Student: The target is a bacterial addiction module antidote protein of the HigA family, with this sequence: MPGKSKSRTTTSRGVVRRLPKKRPPTHPGEMLLEEFLQPMGISQSAFAQRLGVSYPRLNEIVNGHRSVTPDTALRLAQVLGMSADFWLGLQQDWDLWQAMHGDGAEEISRLEPIVHGGT

The starting binder is a nanobody: EVQLVESGGGTVQPGGSLRLSCEVSGTGISIINLGWDRQAPGKQRELVATINAVGITKYADSVKGRFAISRDKDKNTVYLEMNNLKPEDTAVYYCDVLYFDLSLRRVLRSWGQGTQVTVSS

The two are predicted to dock like this:
Amino acid sequence: MPGKSKSRTTTSRGVVRRLPKKRPPTHPGEMLLEEFLQPMGISQSAFAQRLGVSYPRLNEIVNGHRSVTPDTALRLAQVLGMSADFWLGLQQDWDLWQAMHGDGAEEISRLEPIVHGGT
Amino acid sequence: EVQLVESGGGTVQPGGSLRLSCEVSGTGISIINLGWDRQAPGKQRELVATINAVGITKYADSVKGRFAISRDKDKNTVYLEMNNLKPEDTAVYYCDVLYFDLSLRRVLRSWGQGTQVTVSS
């Protein structure tokens, strides 16, 4: 129970500001583009060179079609100063949401728990 | 855990100035964006100004040219300098932080308790 933080903060898991539950979490590529590249005025081509990756690799991340790997997360941390844990955390949230709403979700929901309290 | 301590609100005449400050503290966090929201009576909360991790600022159209946001990196303090205040600026102003919590591994948004700004004669 984070009692003291609740007296001074209004924490939201994305629901309190009336974001629908149906929306996916922010992909790390969207975070990178909207909160870093666009405000900095840096093109994806120029940033790919700074990051030491190919333009297609960066473009696919920005468009949400490629995952941020640990290698990419470490590169982003070095260049932008946000930790690798930040970038990987965003990727983890995205991957989990995709799995929960993807083709295998119904099969997973049918798995029987081993723990008796899970009835 | 994030704690937000706001100060600097008060009552001023139209055309006056105020400077709000917000000290952001906490361990195990990475700050993505800092800013100020406001809520006037009977209205929805609106974004006033933000400053991101690399120092880029954004402003609501209604305050451009009159308000300035800045950040003291040493103290993790964000300021809102408000000039040429108008009655329509009357609102509760909330410090607004978007951050990554390293232990929870989550992006979270928190607001302070708010500070009242009143512009009237």

Where is the site?

Tutor: It is mostly helical, including target Met31, Glu35, Phe36, Pro39 and Met40, and a second stretch from Leu80 to Asp93, where Met82 and Ser83 lie in a loop. Numbering runs sequentially along each chain, without an antibody scheme. All structures and outcomes here are computed predictions, not measurements.

Student: What does Val107Gly do in CDR3, the nanobody's third binding loop?

Tutor: The starting design has no reliable placement on the target, so Val107 has no known partners. The edited design scores below it. Its placement is also uncertain, leaving no contacts to explain the drop, and valine stays.

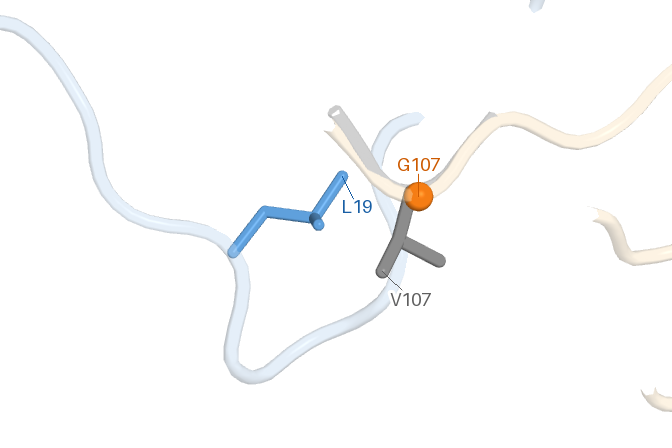
Val107Gly near target Leu19, with the old binder laid onto the new pose; close-ups show the old side chain in gray, the new one in orange and target residues in blue. The close-ups each come from a single predicted structure, whose polar contacts are dashed; the description keeps to bonds found in a majority of the models.

Student: What about Phe100Tyr, in the same loop?

Tutor: Phe100 likewise has no contacts to trust. With tyrosine, the modelled interface improves greatly, and this becomes the best design so far. Tyr100 rests against target Phe86 and Leu90 and forms a hydrogen bond to Asp93. The only addition is a hydroxyl, which probably fixes the ring in place by pairing with that carboxylate.

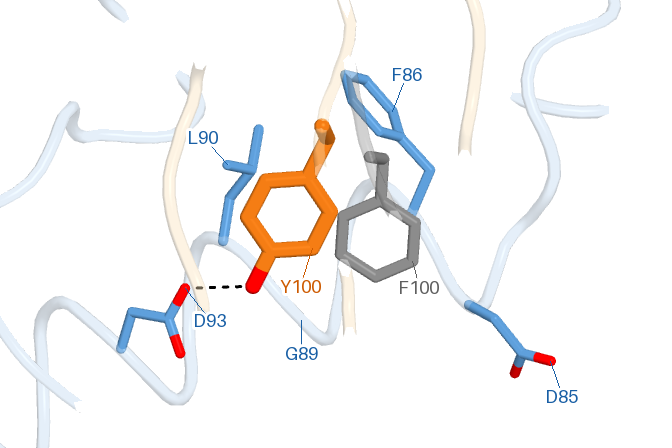
Phe100Tyr with target Phe86, Leu90 and Asp93.

Student: And if that side chain is removed, with Tyr100Gly?

Tutor: That takes away the ring against target Phe86 and Leu90 and the bond to Asp93. The design scores far below the best design so far. The nanobody no longer settles into a definite position, which suggests that Tyr100 is an anchor. It stays.

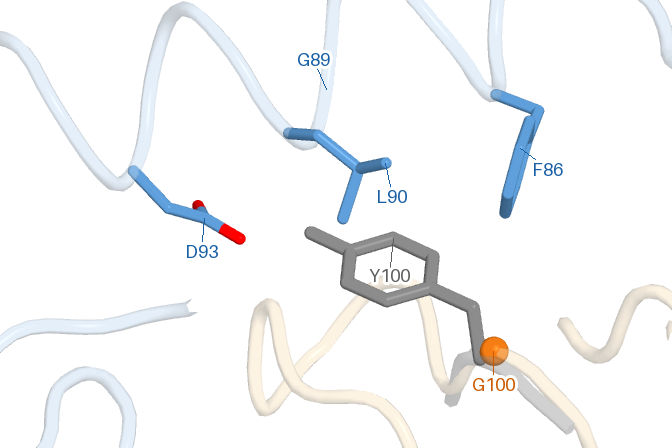
Tyr100Gly laid onto the earlier design's pose, with target Phe86, Leu90 and Asp93.

Student: How does Leu102Tyr fare, further along CDR3?

Tutor: Leu102 has no consistent contact with the target. The modelled interaction gets stronger, and the edit is carried forward. Tyr102 lies against target Asp85 and Phe86 and forms a hydrogen bond to the Phe86 backbone. The nanobody moves, and its Ser30 loses its packing against Phe86, but the broad new ring seems to more than repay that.

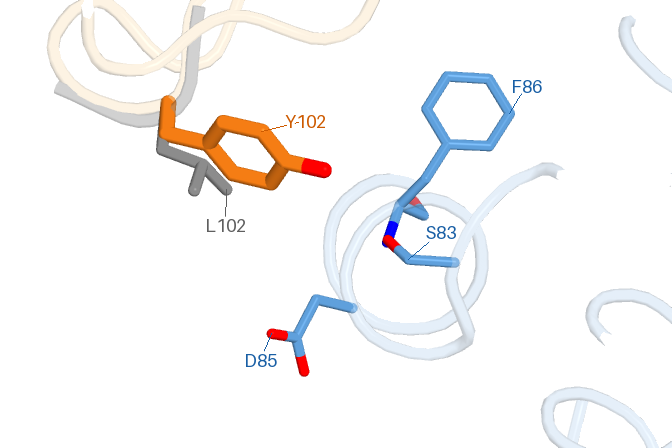
Leu102Tyr beside target Ser83, Asp85 and Phe86.

Student: What happens with Ile56Ala in CDR2?

Tutor: Ile56 sits against target Pro39 and Met40. Alanine scores above it, so the best design so far now carries Ile56Ala + Phe100Tyr + Leu102Tyr. Ala56 keeps both contacts, while the binder shifts and its Val54 stops packing against target Phe36. A methyl group may fit this spot more comfortably than a branched chain, though the contacts alone don't explain the gain.

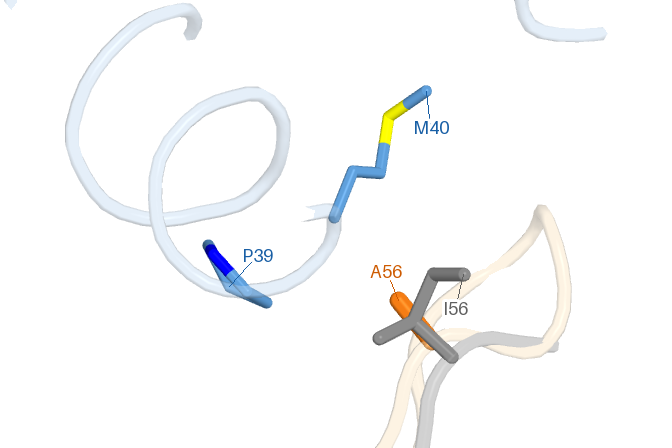
Ile56Ala with target Pro39 and Met40.

Student: What does Leu98Tyr do in CDR3?

Tutor: Leu98 leans on target Glu35. The modelled interface deteriorates with tyrosine, so leucine remains. Tyr98 still meets Glu35 but finds no new partner, and the pose changes. Perhaps the larger ring displaces the binder for nothing in return.

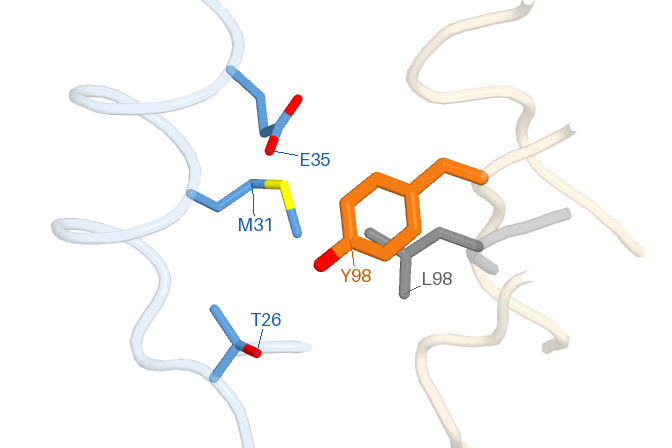
Leu98Tyr near target Thr26, Met31 and Glu35.

Student: And Ser30Gly, in CDR1?

Tutor: Ser30 only grazes target Met82, Ser83 and Phe86. This design scores below the best design so far and is set aside. Gly30 brushes Met82 alone, although binder Tyr102 gains a hydrogen bond to target Ser83 as the pose adjusts. Glycine may loosen the loop, but such light contacts leave the cause uncertain.

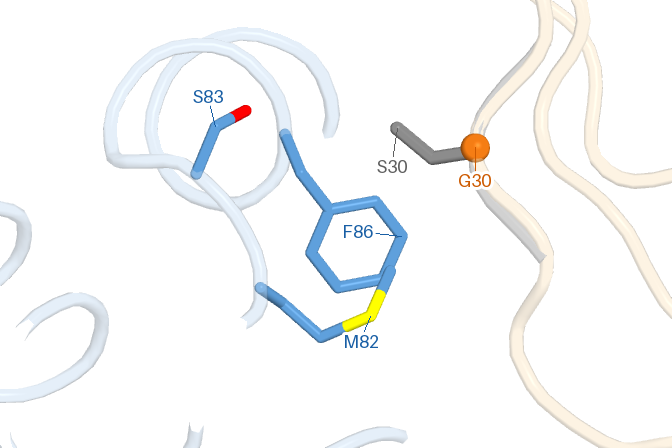
Ser30Gly with target Met82, Ser83 and Phe86.

Student: What comes of Tyr102Trp?

Tutor: Tyr102 covers target Asp85 and Phe86 and bonds to the latter's backbone. The modelled interaction is about unchanged, so tyrosine stays. Trp102 keeps the packing and reaches target Gly89, but lacks the hydrogen bond. In the shifted pose, binder Arg106 bonds to the backbone of target Arg23. There seems to be room for a larger ring, though extra contacts need not bring a gain.

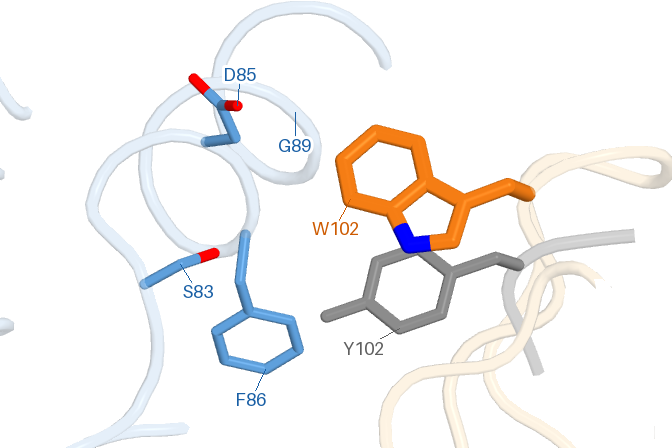
Tyr102Trp beside target Asp85, Phe86 and Gly89.

Student: What if Tyr100Phe restores the original residue, with the other edits in place?

Tutor: Here Tyr100 contacts target Phe86, Leu90 and Asp93, with its hydrogen bond to Asp93. The modelled interaction gets much weaker, and Tyr100 is retained. Phe100 lies against Phe86, Gly89 and Leu90 but loses Asp93. The binder moves, and a new bond from its Tyr102 to target Ser83 doesn't compensate. Since this edit isolates the hydroxyl, the bond to Asp93 is the likely source of tyrosine's advantage.

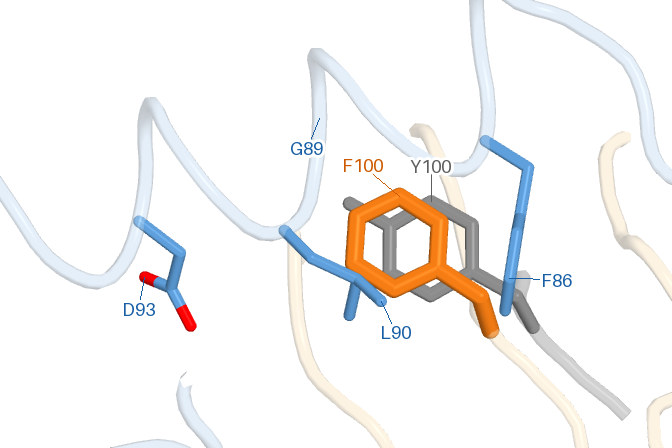
Tyr100Phe with target Phe86, Gly89, Leu90 and Asp93.

Student: How about Leu104Ile in CDR3?

Tutor: Leu104 has no lasting partner on the target. The design scores about level with the best design so far, and leucine is kept. Despite a change in pose, Ile104 finds no partner either, which probably explains why the swap matters little.

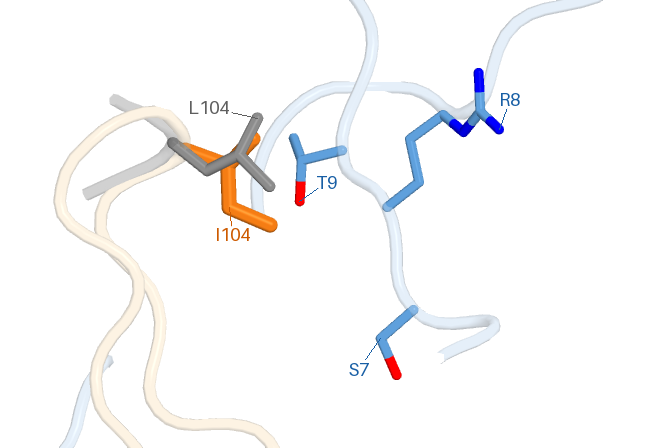
Leu104Ile with target Ser7, Arg8 and Thr9.

Student: And Arg106Lys, close by?

Tutor: Arg106 just brushes target Val16. The modelled interface is much the same, and the edit isn't adopted. The binder shifts, and Lys106 makes no persistent contact. Both residues are positive, so this suggests only that arginine's particular shape and slight contact are dispensable.

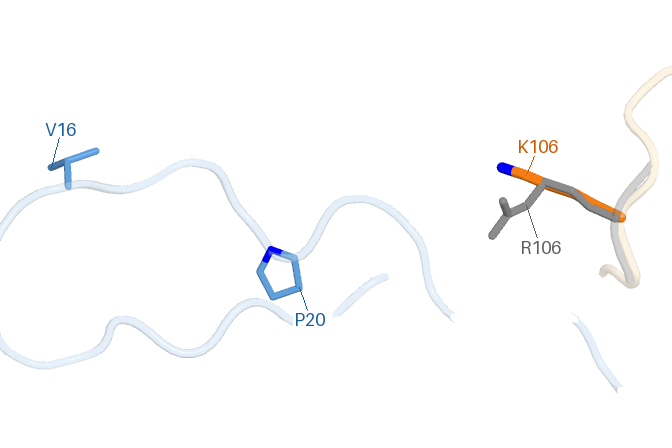
Arg106Lys with target Val16 and Pro20.

Student: What does Tyr102Ser give?

Tutor: It replaces the ring lying on target Asp85 and Phe86 with a short side chain that still has a hydroxyl. The modelled interface deteriorates, so tyrosine holds its place. The pose moves and Ser102 has no stable contact, presumably because it is too short to reach that helix.

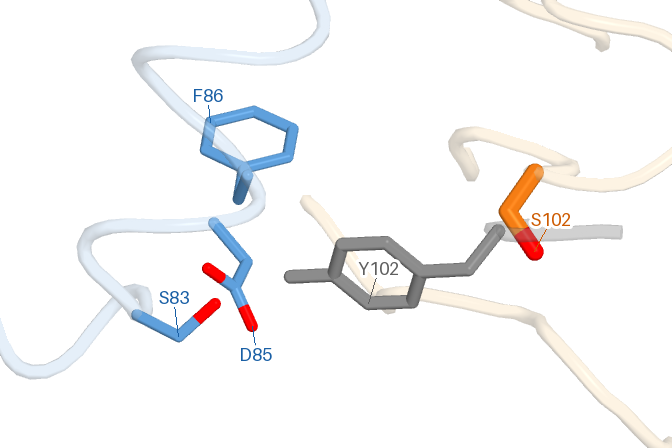
Tyr102Ser near target Ser83, Asp85 and Phe86.

Student: What about Ile32Asp in CDR1?

Tutor: Ile32 nestles among target Met31, Glu35, Phe36 and Phe86. The design scores far below the best design so far, and isoleucine stays. With Asp32, the nanobody has no dependable placement. Burying a charge among greasy side chains is costly, and the negative Glu35 probably adds repulsion.

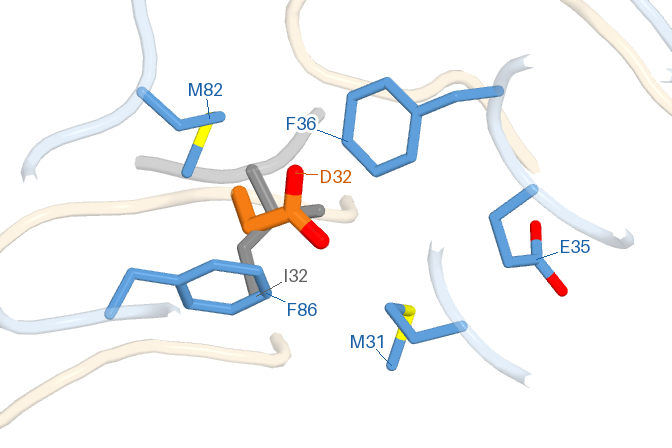
Ile32Asp with target Met31, Glu35, Phe36, Met82 and Phe86.

Student: How does Lys58Arg fare in CDR2?

Tutor: Lys58 rests on target Pro39. The modelled interaction holds roughly steady, so lysine remains. Arg58 meets the same proline in an adjusted pose. Either residue can likely supply that contact through the hydrocarbon part of its long side chain.

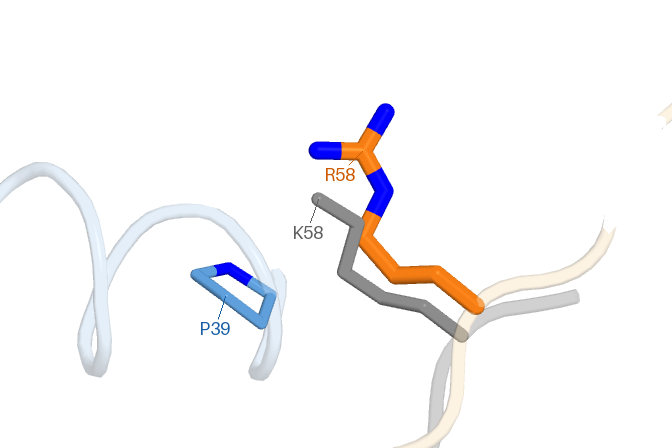
Lys58Arg beside target Pro39.

Student: And Tyr102Leu, now that Ala56 is present?

Tutor: Tyr102 has its packing against target Asp85 and Phe86 and its backbone hydrogen bond. Leucine scores below it and is dropped. The binder shifts, and Leu102 again fails to engage the target consistently. Being hydrophobic apparently isn't enough here without a ring's reach or flat face.

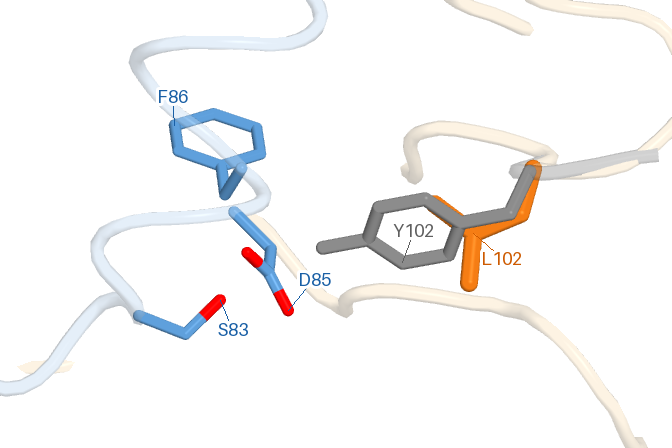
Tyr102Leu with target Ser83, Asp85 and Phe86.

Student: What happens with Ser30Arg?

Tutor: Ser30 makes only glancing contact with target Met82, Ser83 and Phe86. The modelled interaction gets weaker, and serine stays. Arg30 packs against Met82 and Phe86 and bonds to Ser83. However, the pose changes, and binder Tyr102 loses its packing on target Asp85 and Phe86 and its backbone bond, gaining just a hydrogen bond to Asp85. The two binder residues appear to compete for the space around Phe86.

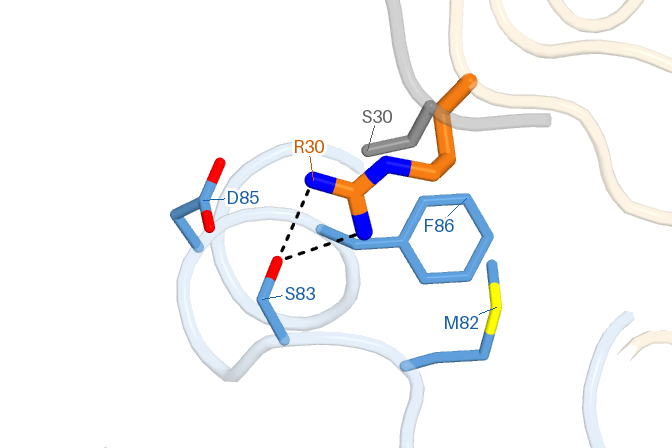
Ser30Arg near target Met82, Ser83, Asp85 and Phe86.

Student: What does Tyr102Phe do?

Tutor: It removes the hydroxyl from the residue that lies on target Asp85 and Phe86 and bonds to the Phe86 backbone. The design scores about the same as the best design so far, which keeps tyrosine. Phe102 preserves both packing contacts in a shifted pose, without the bond. The ring therefore seems to do most of the work here, whereas position 100 also needs the hydroxyl.

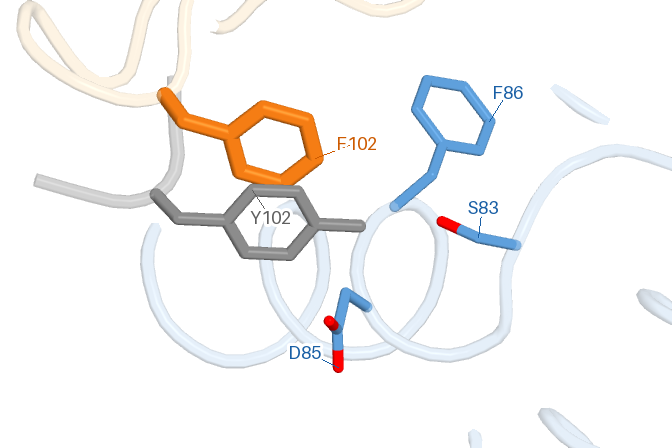
Tyr102Phe beside target Ser83, Asp85 and Phe86.

Student: And Ala56Glu in CDR2?

Tutor: Ala56 touches target Pro39 and Met40. With glutamate the modelled interface deteriorates, so alanine is kept. Glu56 touches the same pair as the binder repositions. A charge probably suits this nonpolar patch poorly, and since isoleucine also trails alanine, size may matter too.

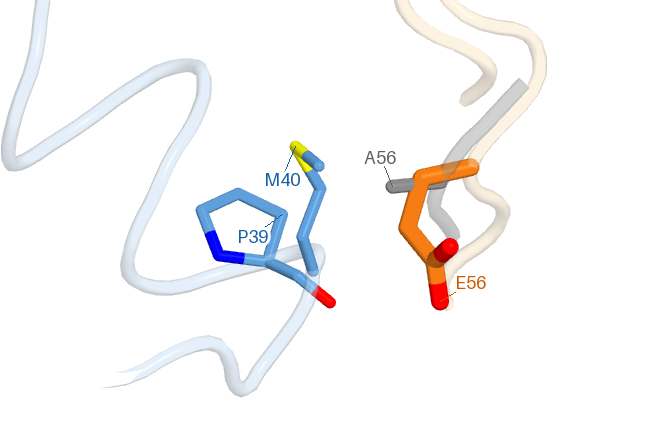
Ala56Glu with target Pro39 and Met40.

Student: Which design is best overall?

Tutor: Ile56Ala + Phe100Tyr + Leu102Tyr, which scores far above the start and has a confidently predicted interface. Its sequence is: EVQLVESGGGTVQPGGSLRLSCEVSGTGISIINLGWDRQAPGKQRELVATINAVGATKYADSVKGRFAISRDKDKNTVYLEMNNLKPEDTAVYYCDVLYYDYSLRRVLRSWGQGTQVTVSS

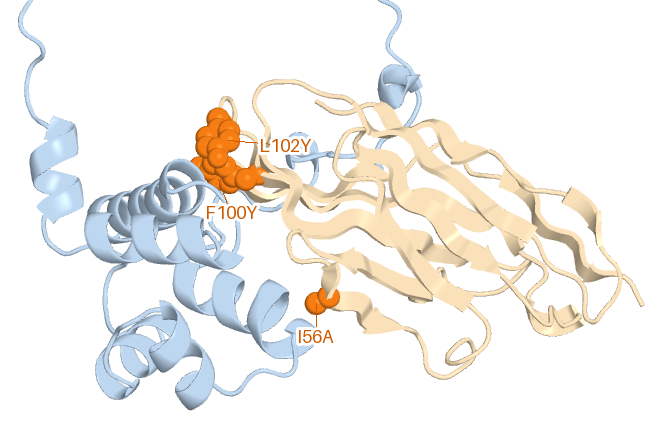
The whole final complex, with the target in pale blue, the binder in pale orange and the side chains of Ala56, Tyr100 and Tyr102 as orange spheres.

Student: So what does this target want from a binder?

Tutor: The predictions favor hydrophobic packing around target Phe86, secured by a well-placed hydrogen bond. Binder position 100 wants tyrosine, with its ring on target Phe86 and Leu90 and its hydroxyl at Asp93. Position 102 wants an aromatic ring against target Asp85 and Phe86, with tyrosine, phenylalanine and tryptophan about equal. Position 32 suits a hydrophobic residue such as isoleucine, which spans both stretches of the site, and position 56 suits a small nonpolar one against target Pro39 and Met40.

Other binder residues complete the modelled interface, though no edit tests them. Arg105 forms a salt bridge with target Asp93 and a hydrogen bond to Gln92, while Asn33 and Asn52 bond to target Glu35, with Asn52 reaching its backbone. Ala53 meets target Met82, and Val54 meets target Met40 and Leu80.

On the binder, the predictions favor keeping Ser30, Leu98 and Val107, and are indifferent to the conservative swaps at 58, 104 and 106. They disfavor an acidic residue at 32 or 56, loss of the hydroxyl at 100 or the ring at 102, and a long side chain at 30 that gains its own contacts at that ring's expense.